An isoleucine in a loop of the target, contacted by two of the binder's CDRs, is the most distinctive residue of this site. The target is subunit IIA of a fructose PTS transporter from Bacilli, possibly a single domain of it, and the binder is a 125-residue nanobody. All structures and effects on binding are computed rather than measured.

Target sequence: MEARDAIKRKLIKTNMNVTTKDEAFSELVSLLKNEGFVSDEGGFIKDIYLRESEGQTGIGNYIAIPHGKSSHVTEPAVVIGINSSEIPWETLDDNGVKVIVLFAVENDSIAAQEHL

Starting nanobody: QVQLQESGGGLVQAGGSLRLSCAASGRTLSIYVVGWFRQAPGKEREFVAAISIIAGGTKYVDSVKGRFTISRDNSKNTVYLEMNSLKPEDTAVYYCGAELRLRGRYTGAEQMDYWGQGTQVTVSS

Predicted structure:
Amino acid sequence: MEARDAIKRKLIKTNMNVTTKDEAFSELVSLLKNEGFVSDEGGFIKDIYLRESEGQTGIGNYIAIPHGKSSHVTEPAVVIGINSSEIPWETLDDNGVKVIVLFAVENDSIAAQEHL
Amino acid sequence: QVQLQESGGGLVQAGGSLRLSCAASGRTLSIYVVGWFRQAPGKEREFVAAISIIAGGTKYVDSVKGRFTISRDNSKNTVYLEMNSLKPEDTAVYYCGAELRLRGRYTGAEQMDYWGQGTQVTVSS
């Protein structure tokens, strides 16, 4: 699946006003669940944090691209959150994050997506 | 599938400047991060600077902050390292590396998927 095919207007939250990474994930994953892309919020968030522990997802200039490769993903998707203020986040340039591009990926598809 | 070529090295007096280029070809749209590393004789390859190709964020090792600037020109698929106020300690072969998969360990040489052949920088006192 192409990343742009997974981007939908219903998965863009332009008015987030949270202060922590936990809060940001909670809002974005709740949207994914409500729209039918994720079956278990807590399980998916746990899988997101497994990836966060492997290395930084902040790519600089206030952007992060966290990933959740998870059995709790029922349909692959990209959810985008735009927050009013910087959220503390491990990033390339030590700035925080205002734009979050969260990838929800099924367990079987991560290798195929990496070869696109 | 990605080829990297460094250029711009040479001999320069202490206090001088050089600009290194890292030109990429092949599947360049897959590159997430480009890093500059350097290796002096008998030493391990060490991190110098990195840039996120998509976002433009940068990181530097402390010893070069304020003296070196990493930048990109995505239309030319080229990353630059402007090196000012050069010191004899900066003498090394400089390598560019490309990361095609975001691993988020920007300072690790082992995280790079492709390397250039290197360009020699020699700073005389």
């Amino acid at each position: 699946m192409e990343a742009r095919d997974a981007i939908k207007r219903k998965l863009i939250k332009t008015n987030m006003n949270v202060t922590t990474k936990d809060e940001a994930f909670s809002e974005l994953v709740s949207l994914l669940k409500n729209e039918g892309f994720v079956s278990d919020e807590g399980g998916f968030i746990k899988d997101i944090y497994l990836r966060e522990s492997e290395g930084q997802t902040g790519i600089g200039n206030y952007i992060a691209i966290p990933h959740g490769k998870s059995s709790h993903v029922t349909e692959p998707a990209v959810v985008i959150g735009i927050n009013s203020s910087e959220i503390p986040w491990e990033t390339l340039d030590d700035n925080g994050v205002k734009v979050i591009v969260l990838f929800a990926v099924e367990n079987d598809s991560i290798a195929a997506q990496e070869h696109l | 599938q990605v080829q990297l070529q460094e250029s711009g090295g040479g001999l320069v007096q202490a206090g001088g400047s050089l600009r290194l280029s890292c030109a990429a070809s092949g599947r360049t749209l897959s590159i997430y991060v480009v890093g500059w590393f350097r290796q002096a004789p008998g030493k391990e390859r060490e991190f110098v600077a990195a840039i996120s190709i998509i976002a433009g964020g940068t990181k530097y090792v402390d010893s070069v902050k304020g003296r070196f600037t990493i930048s990109r020109d995505n239309s030319k698929n080229t990353v630059y390292l402007e090196m000012n106020s050069l010191k004899p300690e900066d003498t090394a072969v400089y390598y560019c590396g490309a990361e095609l998969r975001l691993r988020g360990r920007y300072t690790g040489a082992e995280q790079m998927d492709y390397w250039g052949q290197g360009t020699q920088v020699t700073v005389s006192s």

Numbering is sequential along each chain, without an antibody scheme. The isoleucine is target Ile59, which binder Ala55 and Leu102 pack against. Each round modifies the parent sequence, the best design up to that point.

## Round 1: G104L

G104L is predicted to reduce affinity sharply. In CDR3, Gly104 forms a backbone-to-backbone hydrogen bond with target Gln56, whereas the leucine variant has no reliable docked structure. Such close backbone pairing may leave no room for a side chain.

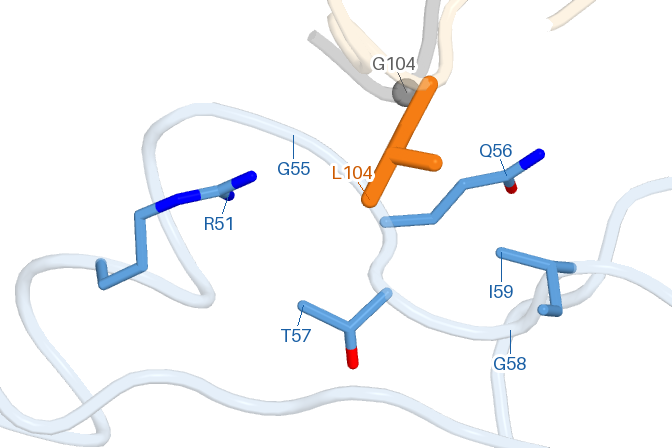
G104L near target Gly55, Gln56 and Thr57, with the old side chain gray, the new one orange and target residues blue. Each close-up shows one of several predicted models, with close polar atoms joined by dashes; the text goes by what most predictions agree on, which may be fewer bonds.

## Round 2: G104S and Y106R

The complex bearing G104S and Y106R is likely much looser than the parent's. Besides replacing the glycine again, this removes the CDR3 tyrosine that packs on target Gln56 and Leu92 and hydrogen-bonds to the Gly58 backbone. No dependable model results, and either substitution could be responsible.

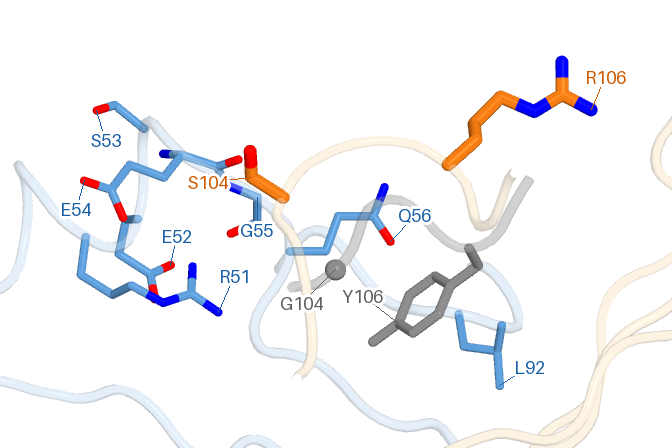
G104S and Y106R overlaid on the parent's pose, near target Glu54, Gln56 and Leu92.

## Round 3: I51Y and R101Y

The I51Y/R101Y variant is predicted to bind far less tightly than the parent sequence. Ile51 in CDR2 only grazes target Leu92, while Arg101 in CDR3 rests against target Glu114. With two tyrosines the binder's placement becomes uncertain, and their effects cannot be separated.

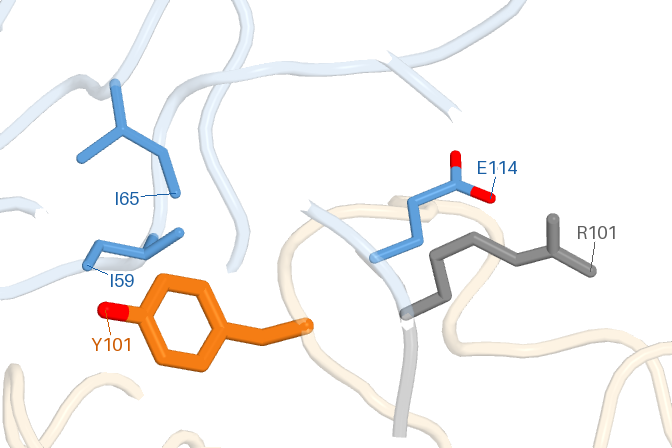
R101Y overlaid on the parent's pose, near target Ile59, Ile65 and Glu114.

## Round 4: R27E and Y32W

With R27E and Y32W, both in CDR1, the complex is expected to be much more stable. Position 27 has no consistent target contact before or after. Trp32 keeps the tyrosine's packing on target Ile65, reaches Leu116 and hydrogen-bonds to the His115 backbone, although binder Leu102 loses contact with target Thr57. The larger indole is the plausible source of the gain, but neither substitution is tested alone. Both enter the parent sequence.

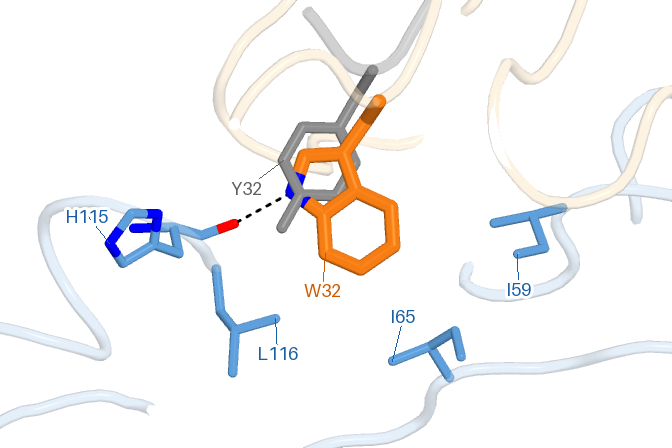
Y32W beside target Ile65, His115 and Leu116.

## Round 5: A50I

With A50I, modelled binding is about as strong as the parent's. In CDR2, isoleucine turns alanine's marginal contact with target Leu92 into hydrophobic packing, but binder Ser52 stops packing on target Ile59. The two effects may cancel, and Ala50 stays.

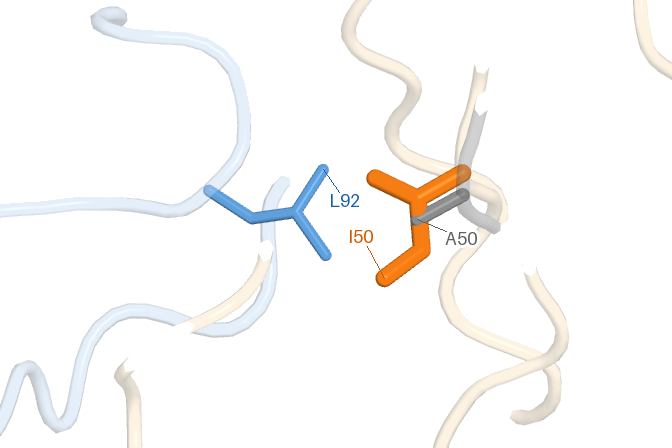
A50I beside target Leu92.

## Round 6: R103N

R103N is predicted to be strongly affinity-reducing. Arg103 in CDR3 only brushes target Arg51, Glu54, Gly55 and Gln56, yet the asparagine variant cannot be placed with confidence. These light contacts do not explain so large an effect.

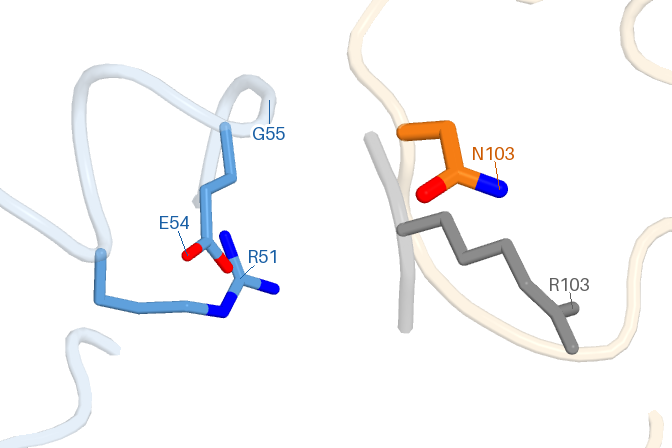
R103N near target Arg51, Glu54 and Gly55.

## Round 7: S52T

The complex bearing S52T is likely tighter than the parent's. Like serine, threonine at this CDR2 position packs on target Ile59 and hydrogen-bonds to its backbone. Binder Gly56 also gains a backbone hydrogen bond to target Asn61. The added methyl group may steady the loop while preserving the hydroxyl. S52T is carried forward.

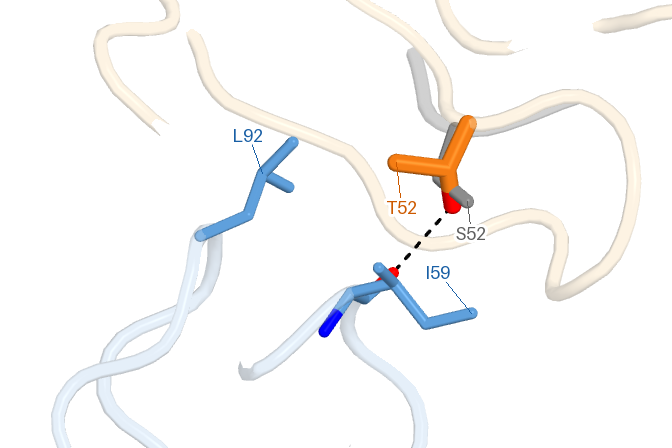
S52T beside target Ile59 and Leu92.

## Round 8: L100Y and R103Q

The L100Y/R103Q variant is computed to bind less tightly than the parent sequence. In CDR3, Gln103 keeps arginine's light contacts, while Tyr100 loses leucine's faint ones with target Glu114 and His115. Two hydrogen bonds to the target backbone disappear, from binder Trp32 to His115 and from binder Arg101 to Gln113. That loss could account for the result, though it cannot be assigned to one substitution.

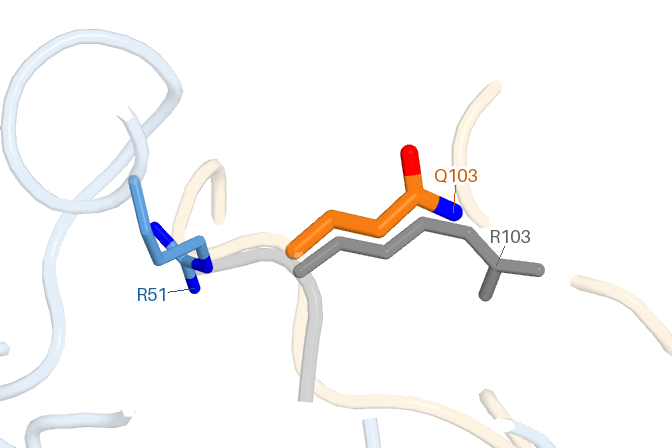
R103Q near target Arg51.

## Round 9: K59H

If the binder acquires K59H, the complex is expected to be far less stable. Lys59 in CDR2 packs on target Leu92, and in the starting design it also forms a salt bridge with target Asp94. The histidine variant yields no trustworthy arrangement, perhaps because this shorter, mostly neutral side chain lacks lysine's reach and charge.

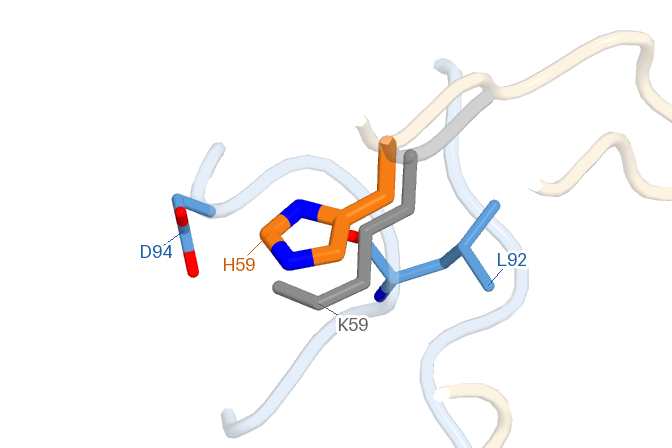
K59H near target Leu92 and Asp94.

## Round 10: A55G

A55G gives weaker predicted binding than the parent sequence. Glycine at this CDR2 position retains the backbone hydrogen bond to target Asn61 but loses alanine's packing on target Ile59. Even a single methyl group appears to matter against this isoleucine, although added loop flexibility could also contribute.

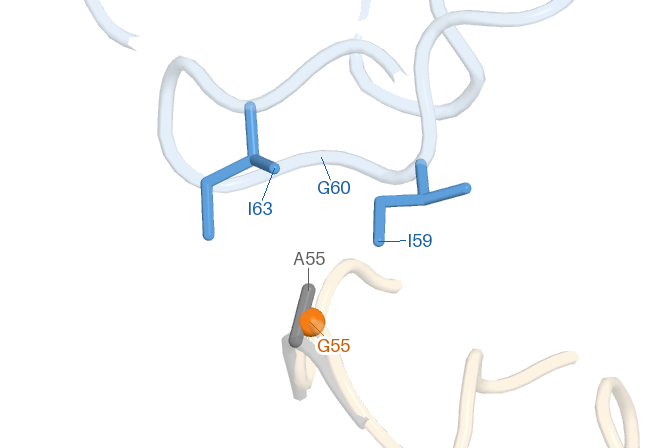
A55G near target Ile59, Gly60 and Ile63.

## Round 11: Y106W

Y106W is predicted to enhance affinity. Tryptophan keeps the tyrosine's packing on target Gln56 and Leu92, adds packing on Ile59, and exchanges the hydrogen bond to the Gly58 backbone for one to Gln56. The broader ring probably covers more of this nonpolar patch while still offering a hydrogen-bond donor. Y106W joins the parent sequence.

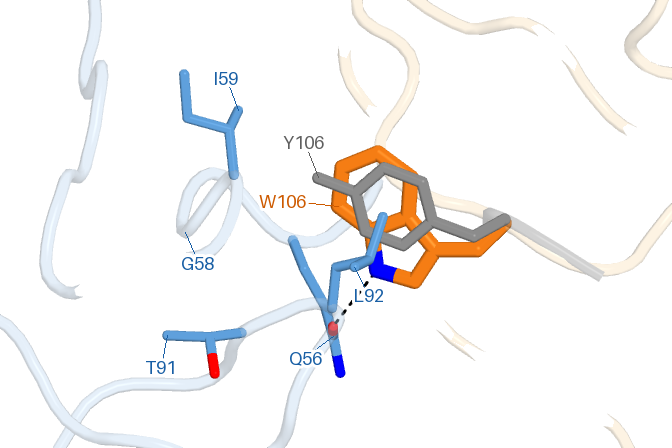
Y106W among target Gln56, Gly58, Ile59 and Leu92.

## Round 12: E99T

The E99T complex is likely much looser than the parent's. Glu99 in CDR3 has no persistent contact with the target, yet threonine leaves the docking unresolved. Interface contacts offer no explanation; the glutamate may instead support the shape of the loop.

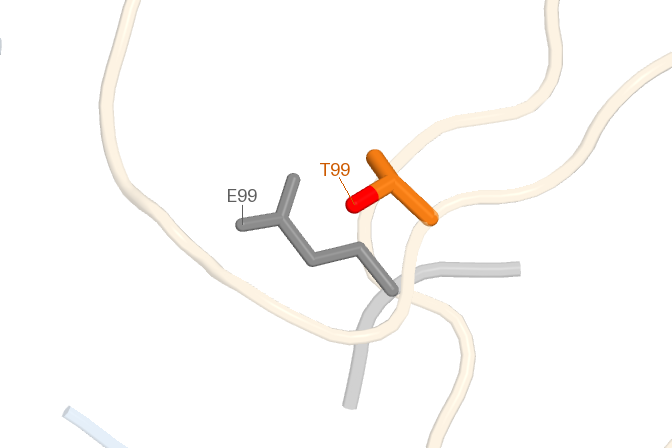
E99T, with no target residue close enough to be drawn.

## Round 13: G56N

The G56N variant is predicted to bind about as tightly as the parent sequence. The hydrogen bond from this CDR2 position to target Asn61 persists, as suits a bond made through the binder's backbone. Binder Ile54 gains packing on target Ile59 without evident benefit, and Gly56 is retained.

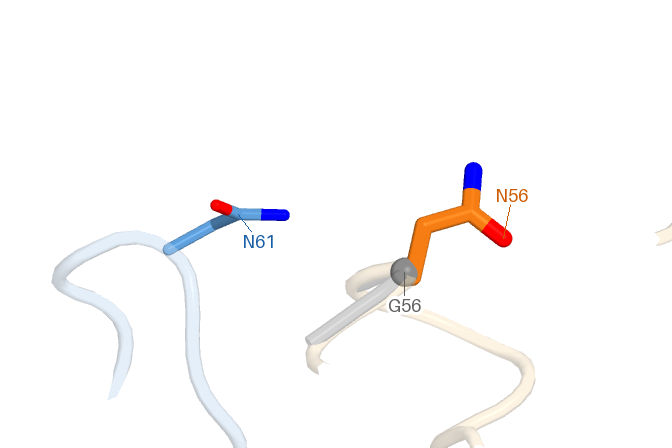
G56N beside target Asn61.

## Round 14: T52L and G104T

With T52L and G104T, the complex is expected to be far less stable. Leucine lacks the hydroxyl with which Thr52 can bond to the target Ile59 backbone, and threonine adds a branched side chain where Gly104 pairs with target Gln56. No credible binding mode emerges, and either change might suffice to prevent one.

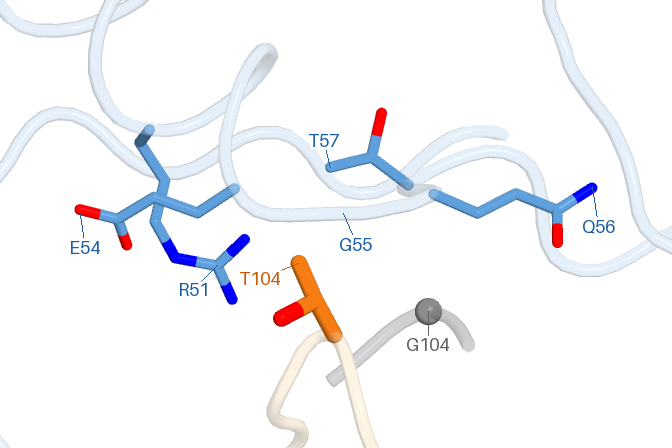
G104T near target Gly55, Gln56 and Thr57.

## Round 15: W106E

W106E gives much weaker modelled binding than the parent sequence. Trp106 spans target Gln56, Ile59 and Leu92, while the glutamate variant has no well-defined position on the target. A smaller, charged side chain is presumably a poor substitute for an aromatic face against these largely nonpolar neighbors.

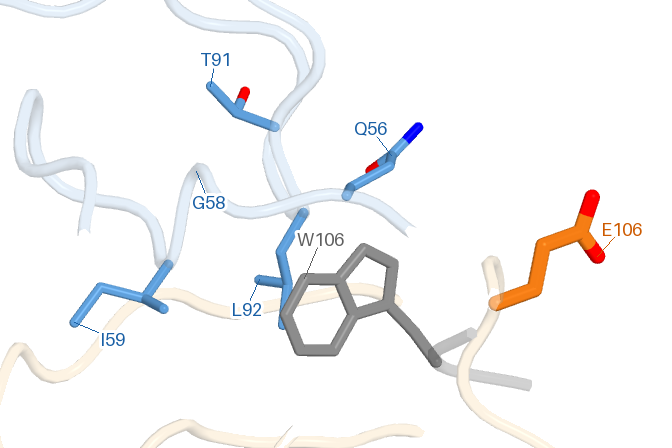
W106E overlaid on the parent's pose, near target Gln56, Ile59 and Leu92.

## Round 16: G57Q and W106F

Together, G57Q and W106F are predicted to lower affinity greatly. Gly57 in CDR2 lightly touches target Ile59, Gly60, Asn61 and Leu92. Phenylalanine keeps position 106 aromatic but cannot donate tryptophan's hydrogen bond to target Gln56. The modelled complex is unreliable, and this pair alone does not show which substitution is responsible.

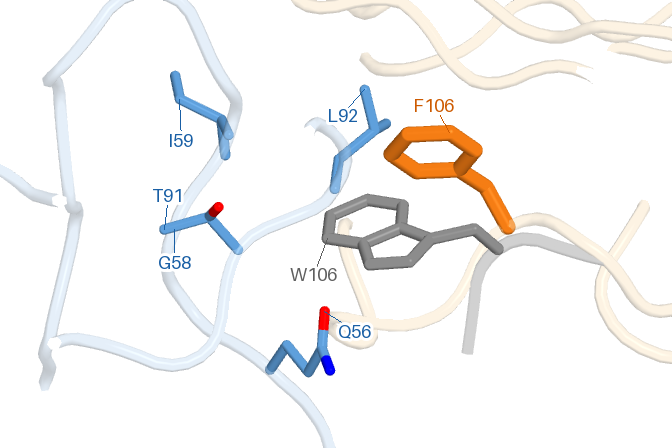
W106F overlaid on the parent's pose, near target Gln56, Ile59 and Leu92.

## Round 17: A55S and L102V

The complex bearing A55S and L102V is likely far looser than the parent's, and its geometry is uncertain. Both original residues pack on target Ile59, and Leu102 in CDR3 also packs on target Ile65 and bonds through its backbone to target Arg51. Serine's polarity, valine's shorter reach or both could weaken this hydrophobic cluster.

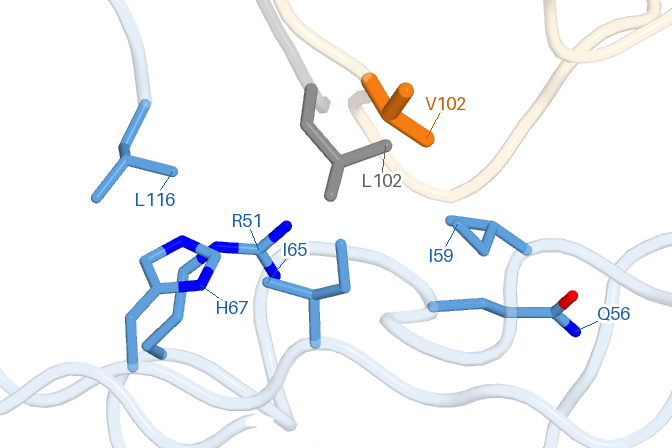
L102V overlaid on the parent's pose, near target Arg51, Ile59 and Ile65.

## Round 18: G57Q

G57Q alone is predicted to bind far less tightly than the parent sequence, again without a convincing docked structure. Glycine's light contacts around target Gly60 may reflect a space too narrow for glutamine, or a turn that needs glycine. This substitution is enough to account for round 16, so the effect of W106F remains unknown.

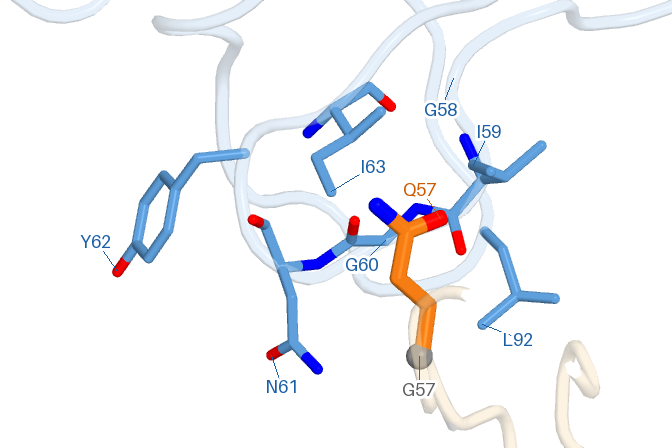
G57Q overlaid on the parent's pose, near target Ile59, Gly60, Asn61 and Leu92.

## Final design and preferences of the site

The best design carries R27E, Y32W, S52T and Y106W. Its interface is modelled with confidence, and it is predicted to bind much more strongly than the starting nanobody.

Final nanobody: QVQLQESGGGLVQAGGSLRLSCAASGETLSIWVVGWFRQAPGKEREFVAAITIIAGGTKYVDSVKGRFTISRDNSKNTVYLEMNSLKPEDTAVYYCGAELRLRGRWTGAEQMDYWGQGTQVTVSS

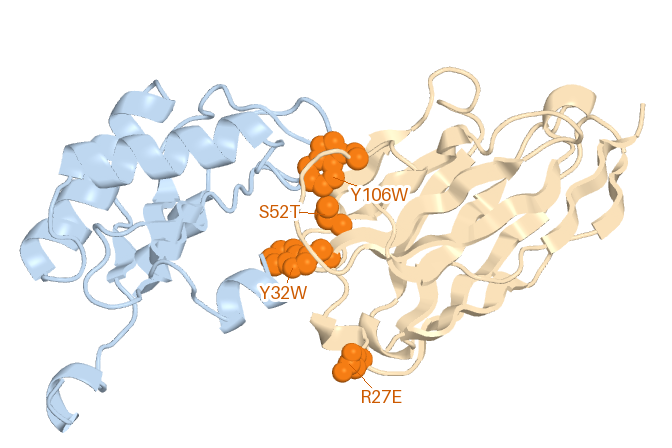
The final complex, with the target pale blue, the binder pale orange and side chains that differ from the start as orange spheres.

The predictions favor close nonpolar packing around target Ile59, Ile65 and Leu92. On the binder, this means tryptophan at 106, probably tryptophan at 32, alanine at 55 and the retained leucine at 102. Position 52 suits threonine, which combines packing with a hydrogen bond, and position 59 suits the long, charged lysine.

Hydrogen bonds involving backbone atoms surround this core. Binder Ala55 and Gly56 engage target Asn61, while binder Arg101, Leu102, Gly104 and Arg105 engage target Gln113, Arg51, Gln56 and Glu54, respectively. Extra packing from isoleucine at binder position 50 brings no predicted gain, nor does asparagine at 56.

The models argue against replacing binder Gly57 or Gly104 with larger residues, putting a charge at 106, or removing the methyl group at 55. They also favor keeping binder Glu99 and Arg103, even though these residues make little or no direct contact with the target.